# Reshaping a minibinder against a DUF2867 protein

The target is a DUF2867 domain-containing protein from Pseudodesulfovibrio profundus, and the binder is a 63-residue design with three helices.

Target sequence: MDRAPFFIAMNQTKIKDHPELLNLYTGADYTESKSTESTNTLRRFMVGFLFYSPRWLTYLFRLRSVVAKVLRIDDVKFDTKPQDEESICFAPGDKCSVFTVLHGKEDDYLALRYEANHLRADILTMMTPLPNGMNHFEIDTIVNYKHWTGRFYFFLVRPFHHLIFSRMIHAGKTR

Starting binder: DKENRLLELFLFALVPGYEPDTPEFIKALELIIYIIENTNASERLKEYAEASKEHIKKWRARQ

Here is the predicted structure of the unmutated complex.
């Protein structure tokens, strides 16, 4: 049974009742929505999601570092250290991984922003409790291009983003 | 076809974190193009190579 229409309607109401969340979608160049269910709290889901750090990804970035040395360019490293639930903060302005917290409410939603010169990417995670003790999670990606190169950048990274994002959601679900 | 997916992962892992109007990004694109054109890459990968060539052309015109 597909529950998607019900949760879409509930989340649209949540978004409409919170102007700060609605503003994230206004004028967006690209939006994408994925959902899952888990017994995890929002905080626990976000720890698994943001700090997903499997060995294969570590090896991939090690190889990338070798390539950067061969090309004589500085490598841009990502923090992949495992973190605990206390590392997730819901207060505006706090840092979580490469993101800055825009808005948050414990066990309700967390809006995170990645800001670069060429684009801005927001991840809004919304949790809705279910009667059976599960929680429904909707994860929205909202992209705004700040420069024409941002559209090209996002086009180029989309295959990697698609794979990694799905794995991050699974990690959040199963933390 | 797992080999094409691994190739995609490797090539596109070179891109995140670089600003697209920097020499570092251009060098990564040049390597991506070279590998795509010197392997039996999929048509989708060849489209990325052509788009990357256009980006490099535009970047060089502004330098």
């Amino acid at each position: 049974m597909d529950r998607a229409p019900f949760f879409i309607a509930m989340n649209q109401t949540k978004i409409k009742d919170h102007p700060e969340l609605l503003n994230l979608y206004t004028g967006a160049d690209y939006t994408e929505s994925k959902s899952t269910e888990s017994t995890n709290t929002l905080r626990r889901f976000m720890v698994g999601f943001l700090f997903y750090s499997p060995r294969w990804l570590t090896y991939l970035f090690r190889l990338r570092s070798v390539v950067a040395k061969v090309l004589r360019i500085d490598d841009v490293k990502f923090d992949t250290k495992p973190q605990d639930e206390e590392s997730i903060c819901f207060a505006p302005g706090d840092k979580c991984s490469v993101f800055t917290v825009l808005h948050g409410k414990e066990d309700d939603y967390l809006a995170l922003r990645y800001e670069a010169n060429h684009l801005r990417a927001d991840i809004l995670t919304m949790m809705t409790p279910l009667p059976n003790g599960m929680n429904h999670f909707e994860i929205d990606t909202i992209v705004n291009y700040k420069h024409w190169t941002g559209r090209f950048y996002f086009f180029l990274v989309r295959p990697f983003h698609h794979l990694i994002f799905s794995r991050m959601i699974h990690a959040g679900k199963t933390r | 076809d797992k080999e094409n997916r691994l190739l995609e992962l490797f090539l596109f892992a070179l891109v995140p974190g670089y600003e697209p109007d920097t020499p570092e990004f251009i060098k990564a694109l040049e390597l991506i193009i070279y590998i795509i054109e010197n392997t039996n890459a999929s048509e989708r990968l060849k489209e990325y190579a052509e788009a990357s060539k256009e980006h490099i052309k535009k970047w060089r015109a502004r330098q």

The binder's first helix lies against a largely hydrophobic surface that includes the target's L60, L63, V67, L156 and F160. The following loop makes hydrogen bonds to the target's R64, D74, N117, H118 and Y153. The second and third helices cover the target's I73, W148 and F152.

All structures and the effects of all changes are computed, not measured. Each variant alters binder residues in the running best and is compared with it.

## 1. K27→A and A28→S

In the second helix, K27 rests on the target's I73, and A28 grazes the target's L71. The pair brings a large predicted loss, with no reliable binding pose. Both replacements shed hydrophobic surface, and serine favors helices less than alanine does, but the cause is uncertain. Neither change is kept.

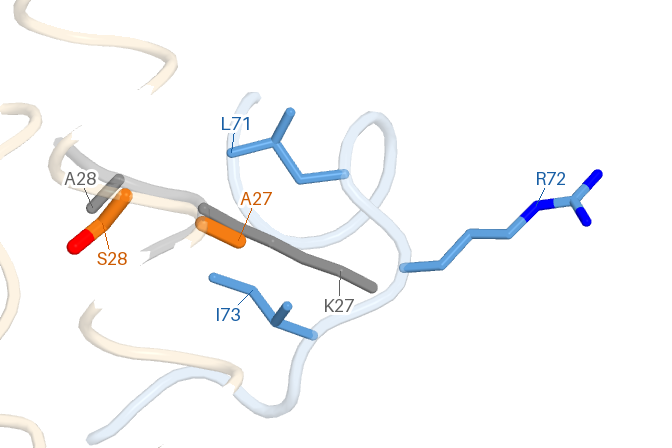
K27→A and A28→S are overlaid on the earlier pose near the target's L71, R72 and I73, with old side chains gray, new ones orange and target residues blue. Here and below, any dashes link polar atoms that lie close in one sampled model; some don't hold up in repeat predictions, and the text doesn't count them.

## 2. L14→I, F25→I and R62→I

L14 touches the target's R64 and V67, F25 meets its F152, Y153 and L156, and R62 lies on its W148. The variant is predicted to bind far more weakly and is dropped. No dependable pose emerges, though isoleucine plausibly replaces the broad ring of F25 poorly.

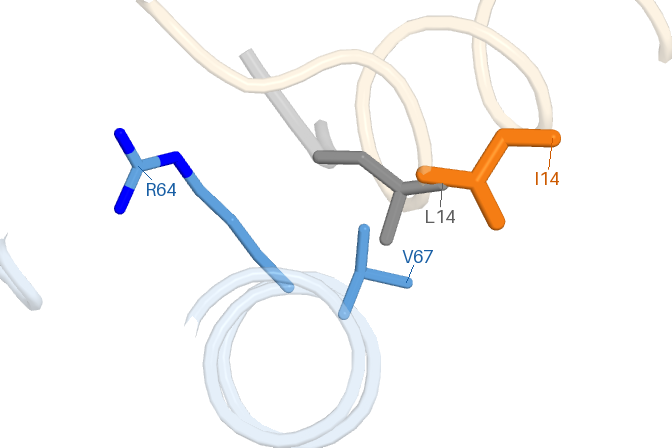
L14→I is shown with the target's R64 and V67.

## 3. F12→R and E19→Q

F12 sits against the target's L156 and P159, while E19 hydrogen-bonds to the target's H118 and N117 backbone. These changes are predicted to destabilize the complex severely, leaving its arrangement uncertain. Arginine brings a charge to a greasy patch, a likely cost, although neutralizing E19 may also matter. The start remains the running best.

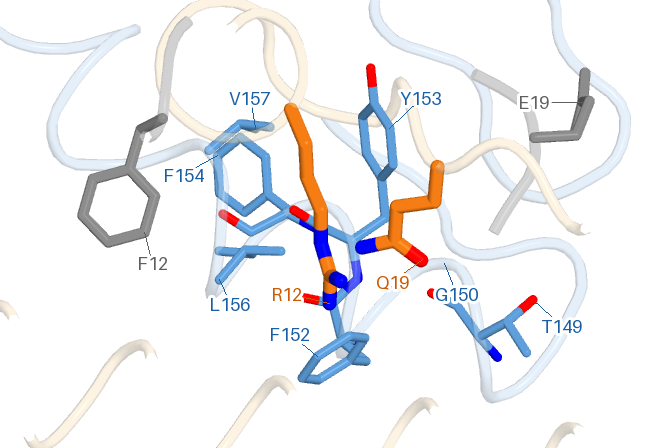
F12→R and E19→Q are overlaid on the earlier pose near the target's F152, Y153 and L156.

## 4. L29→F and A51→G

L29 contacts the target's F152, and A51 lightly brushes that ring and the target's F155. A large predicted loss follows, without a trustworthy pose, and both changes are discarded. Phenylalanine may crowd the site, or glycine's flexibility may loosen the third helix.

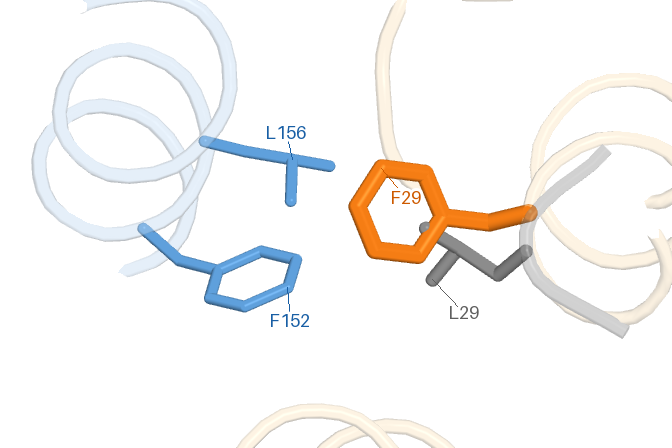
L29→F is overlaid on the earlier pose beside the target's F152 and L156.

## 5. G17→I and P20→L

In the binder's loop, the G17 backbone hydrogen-bonds to the target's Y153, and P20 nestles among the target's H118, T149 and Y153. Predicted binding is much weaker, no convincing pose forms, and the variant is set aside. Glycine permits unusual backbone angles and proline restricts them, so replacing both may undo the loop's shape.

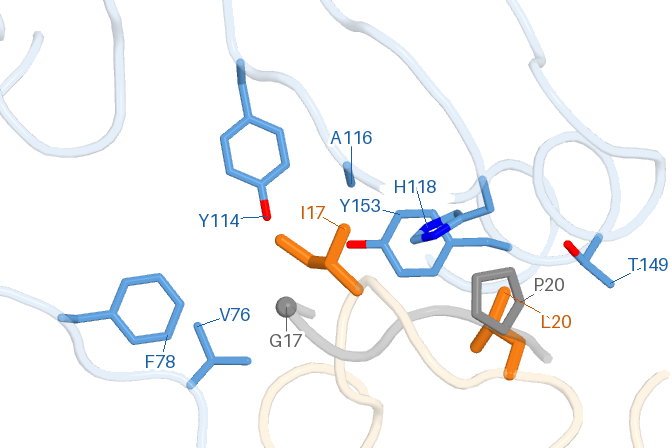
G17→I and P20→L are shown near the target's H118, T149 and Y153.

## 6. F12→V, L31→M and S52→L

F12 covers the target's L156 and P159. L31 only skims the target's V67 and L71, as S52 does its F152 and L156. The result is a steep predicted loss with no settled pose, so the start stands. Valine may be too short to fill the space of F12, but the other changes could contribute.

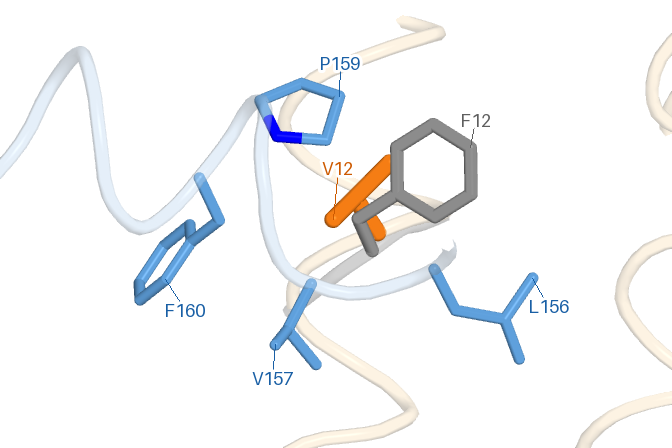
F12→V is shown with the target's L156, V157, P159 and F160.

## 7. L11→F and Y18→L

L11 has no consistent contact with the target. Y18 leans on the target's R64, I73 and V76 and hydrogen-bonds to its D74 backbone. This variant is predicted to bind more tightly and becomes the running best.

F11 now reaches the target's L156, while L18 makes only glancing contacts. Elsewhere, the binder's D21 and W59 meet the target's H147 and W148, respectively, and E19 loses its bond to the target's N117 backbone. Added hydrophobic cover may be responsible, or the smaller leucine may let the binder settle differently.

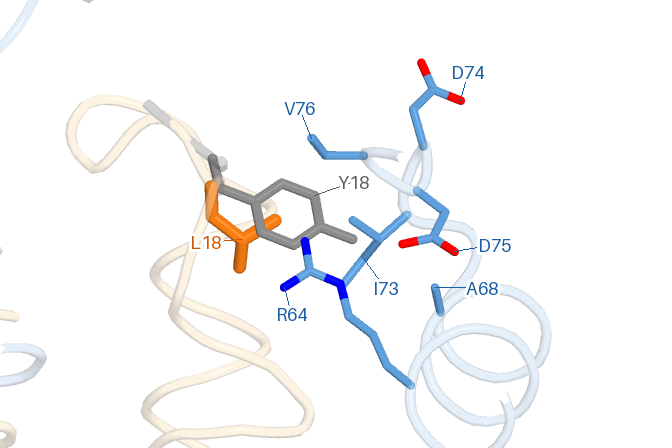
Y18→L is shown near the target's R64, I73, D74 and V76.

## 8. K2→E, I32→M and H55→F

Neither K2 nor I32 steadily touches the target, while H55, in the third helix, lies against the target's W148, T149 and F152. Together the changes give a predicted gain and are carried forward.

F55 keeps the same neighbors, and E2 and M32 still make no steady contact. A nonpolar ring probably suits this aromatic patch better than polar histidine, although the other changes could help indirectly.

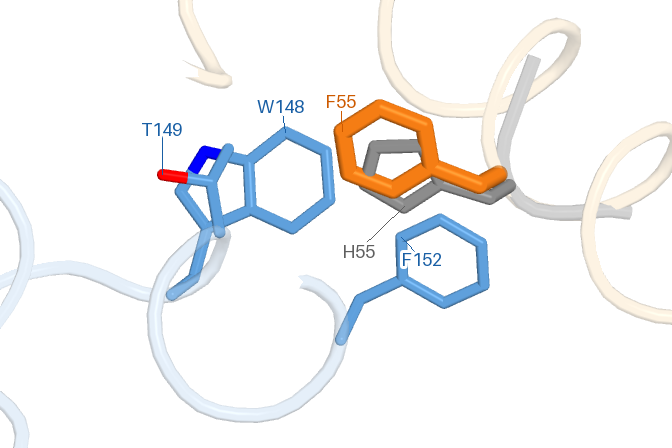
H55→F is shown with the target's W148, T149 and F152.

## 9. E3→F and P16→Y

E3 makes no lasting target contact. P16, at the start of the loop, touches the target's F78 and F160, and its backbone hydrogen-bonds to the target's R64. The pair is predicted to stabilize the complex and joins the running best.

Y16 retains the R64 bond and the F160 contact, and trades F78 for the target's F61. The binder's A13 also meets F61, while V15 loses the target's Y153 and V157. Since F3 has no steady contact, tyrosine fitting among aromatic rings is the likelier explanation, though it is not tested alone.

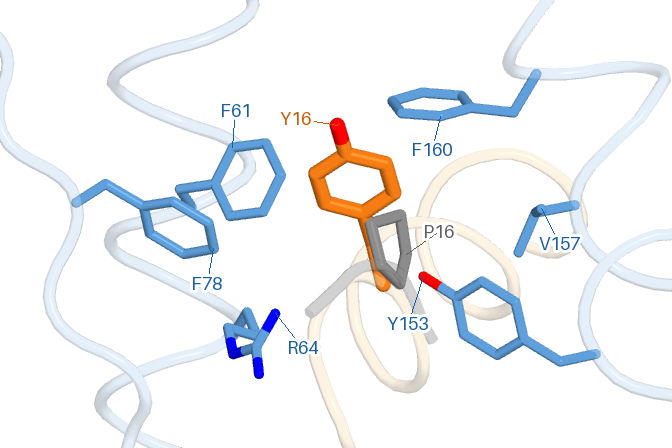
P16→Y is shown near the target's F61, R64, F78 and F160.

## 10. F12→W and A13→T

F12 now spans the target's L156, P159 and F160. A13 touches the target's L60 and F61, with a backbone hydrogen bond to its R64. Predicted binding is essentially unchanged, so the running best stays.

W12 keeps P159 and F160 and hydrogen-bonds to the L156 backbone, while T13 adds contact with F160. Position 12 seems to accept another large aromatic, but extra contacts need not bring a gain.

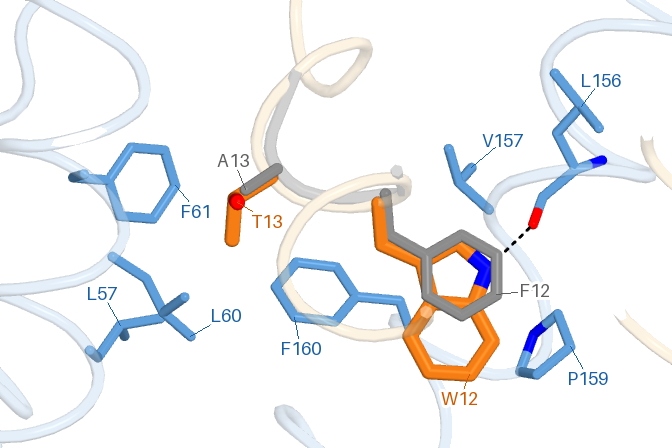
F12→W and A13→T are shown with the target's L60, F61, L156, P159 and F160.

## 11. K27→M and K58→H

K27 lies along the target's I73, and K58 along the target's W148. The prediction shows no real difference, and the changes are not adopted. M27 shifts to the target's L71, while H58 stays on W148. Neither lysine's charge appears essential, so lost charge at position 27 is an unlikely explanation for variant 1.

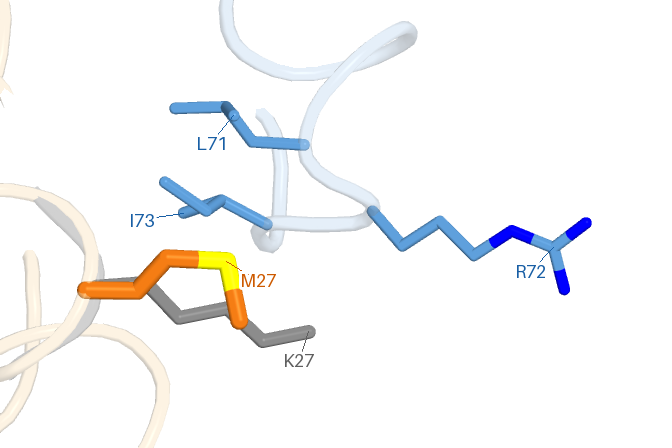
K27→M is shown beside the target's L71, R72 and I73.

## 12. E2→K, M32→I and F55→H

These changes reverse variant 8. E2 and M32 lack steady target contacts, while F55 sits on the target's W148, T149 and F152. The reversal is predicted to destabilize the complex greatly and is rejected.

H55 touches the same residues, but the binder's F11 and F12 lose the target's L156, and F12 also loses its P159. The trio evidently still matters, probably through position 55, though the three changes again move together.

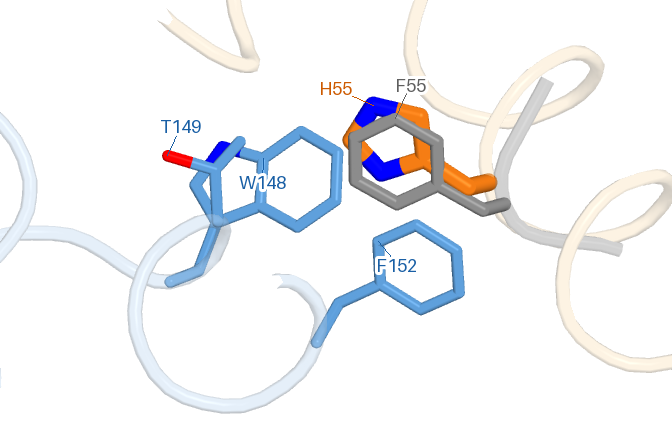
F55→H is shown with the target's W148, T149 and F152.

## 13. L14→A and E24→D

By now L14 only brushes the target's R64 and V67. E24 touches the target's I73 and sits near the like charge of its D74. The variant is predicted to bind about as well, leaving the running best in place.

A14 grazes R64. D24 keeps I73 and adds a hydrogen bond to the D74 backbone, but the like charges remain close. A large side chain seems unnecessary at position 14 in this design.

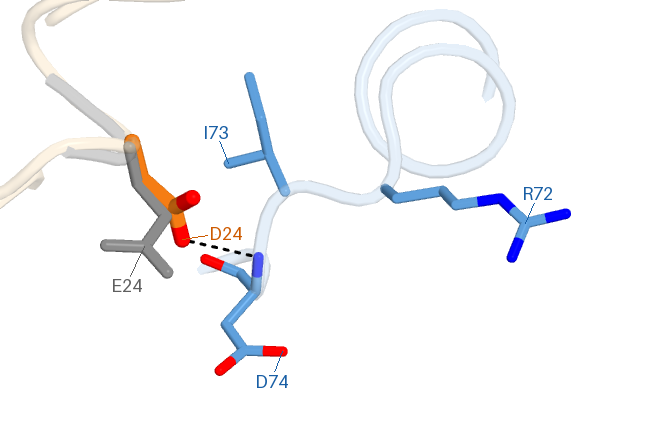
E24→D is shown beside the target's R72, I73 and D74.

## 14. A28→L and F55→L

A28 makes slight contact with the target's I73, and F55 occupies the target's W148, T149 and F152 patch. A large predicted loss rules this pair out.

L28 packs against I73, but L55 loses T149, and the binder's W59 leaves W148. Hydrophobicity alone may not suffice at position 55, where a flat ring could fit better. The bulkier residue at 28 may share the blame.

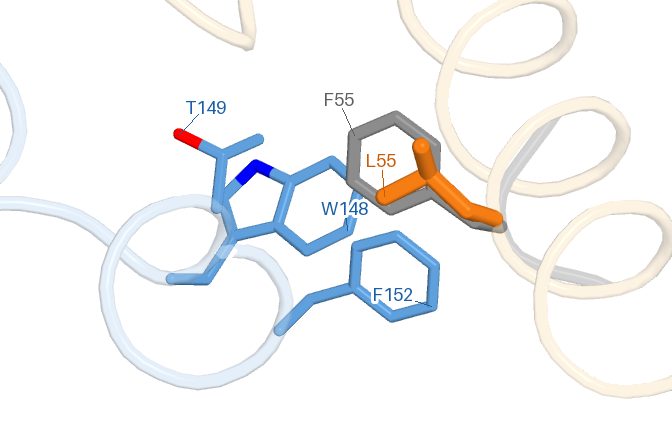
F55→L is shown with the target's W148, T149 and F152.

## 15. L9→E, P20→T and L29→H

L9 contacts the target's L60 and F160, P20 its H118, T149 and Y153, and L29 its F152. The variant is predicted to bind much more weakly and goes no further.

E9 lies against the target's W56 and F160, H29 stays on F152, and T20 adds a hydrogen bond to T149. Other new bonds form, but the binder's G17 and E19 lose theirs to the target's Y153 and H118. Polar groups on hydrophobic surfaces and a loop lacking its proline are both plausible costs.

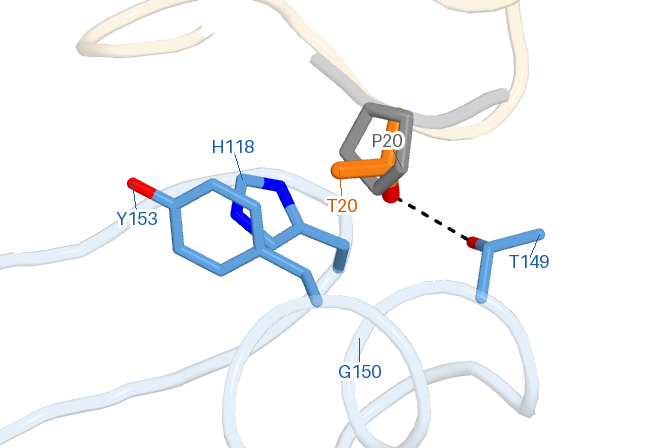
P20→T is shown near the target's H118, T149 and Y153.

## 16. F10→I, F11→Y and Y16→E

F10 covers the target's L63 and V67, and F11 its L156. Y16 meets the target's F61 and F160, with its backbone bonded to R64. The outcome is a predicted loss, and the running best holds.

I10 loses V67, while Y11 keeps L156. E16 gains a hydrogen bond to the target's Y153 but gives up F160. The new bond apparently does not repay the reduced hydrophobic cover.

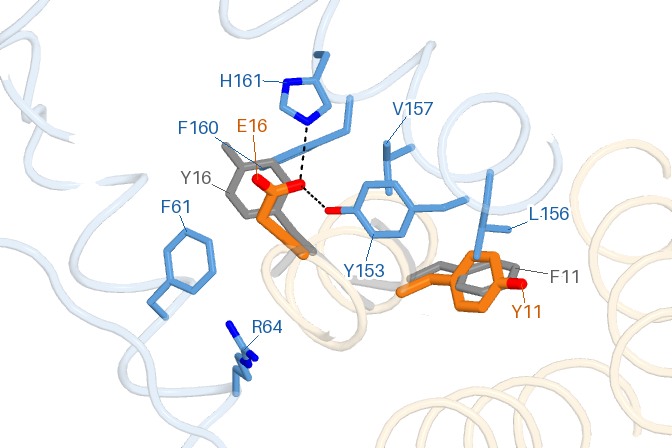
Y16→E and F11→Y are shown near the target's F61, R64, Y153, L156 and F160.

## 17. Y16→F, F25→Y and L31→R

Y16 lies against the target's F61 and F160, F25 against its F152 and Y153, and L31 against its L71. Predicted binding weakens, so these changes are left behind.

F16 keeps F61 and the backbone bond to the target's R64 but loses F160, and the binder's F12 slips off the target's L156. Y25 and R31 keep their neighbors. The lost packing or the added polarity at 25 and 31 could explain the result.

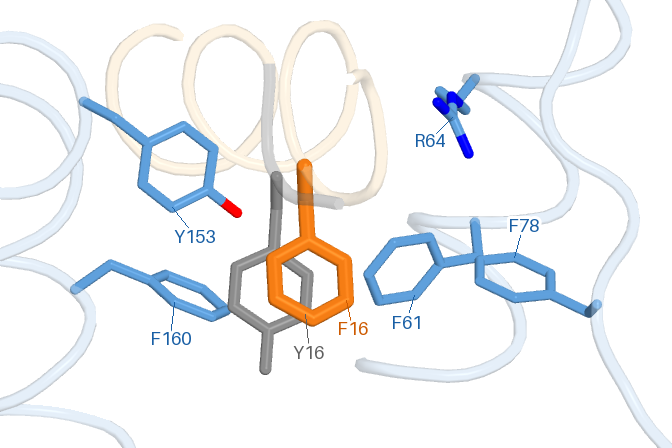
Y16→F is shown near the target's F61, R64 and F160.

## The best design

Variant 9 is the best overall, carrying K2→E, E3→F, L11→F, P16→Y, Y18→L, I32→M and H55→F. It is predicted to bind far more tightly than the start, with a confidently modelled interface.

Final binder: DEFNRLLELFFFALVYGLEPDTPEFIKALELMIYIIENTNASERLKEYAEASKEFIKKWRARQ

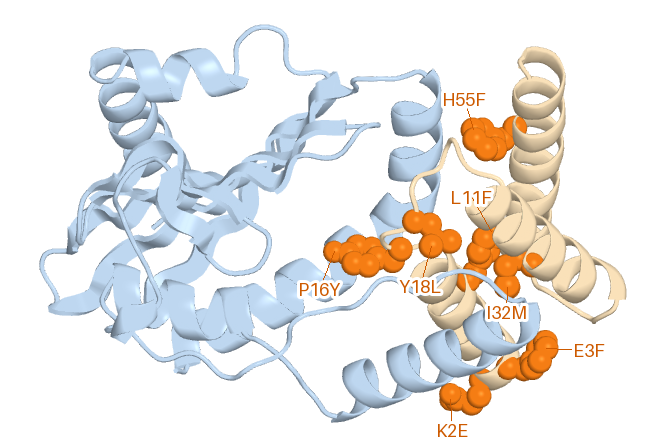
The final complex shows the target in pale blue, the binder in pale orange and the side chains that differ from the start as orange spheres.

## What this target wants

The predictions favor broad hydrophobic cover, much of it aromatic. On the binder's first helix, L9, F10, F11 and a large ring at 12 cover the target's L60, L63, V67, L156, P159 and F160. Tyrosine is the favored residue at binder position 16, against the target's F61 and F160. Phenylalanine is favored at 55, against the target's W148, T149 and F152, with the binder's F25 and L29 also covering F152.

The favored designs keep G17 and P20 in the loop, along with backbone hydrogen bonds from binder positions 13 and 16 to the target's R64 and from 17 to its Y153. Binder positions 14, 24, 27 and 58 tolerate some substitutions.

The predictions argue against putting charges on the hydrophobic patches, shrinking the rings at binder positions 10, 12, 25 and 55, or trading packing for extra hydrogen bonds. Because every variant combines changes, these preferences for single positions remain inferences.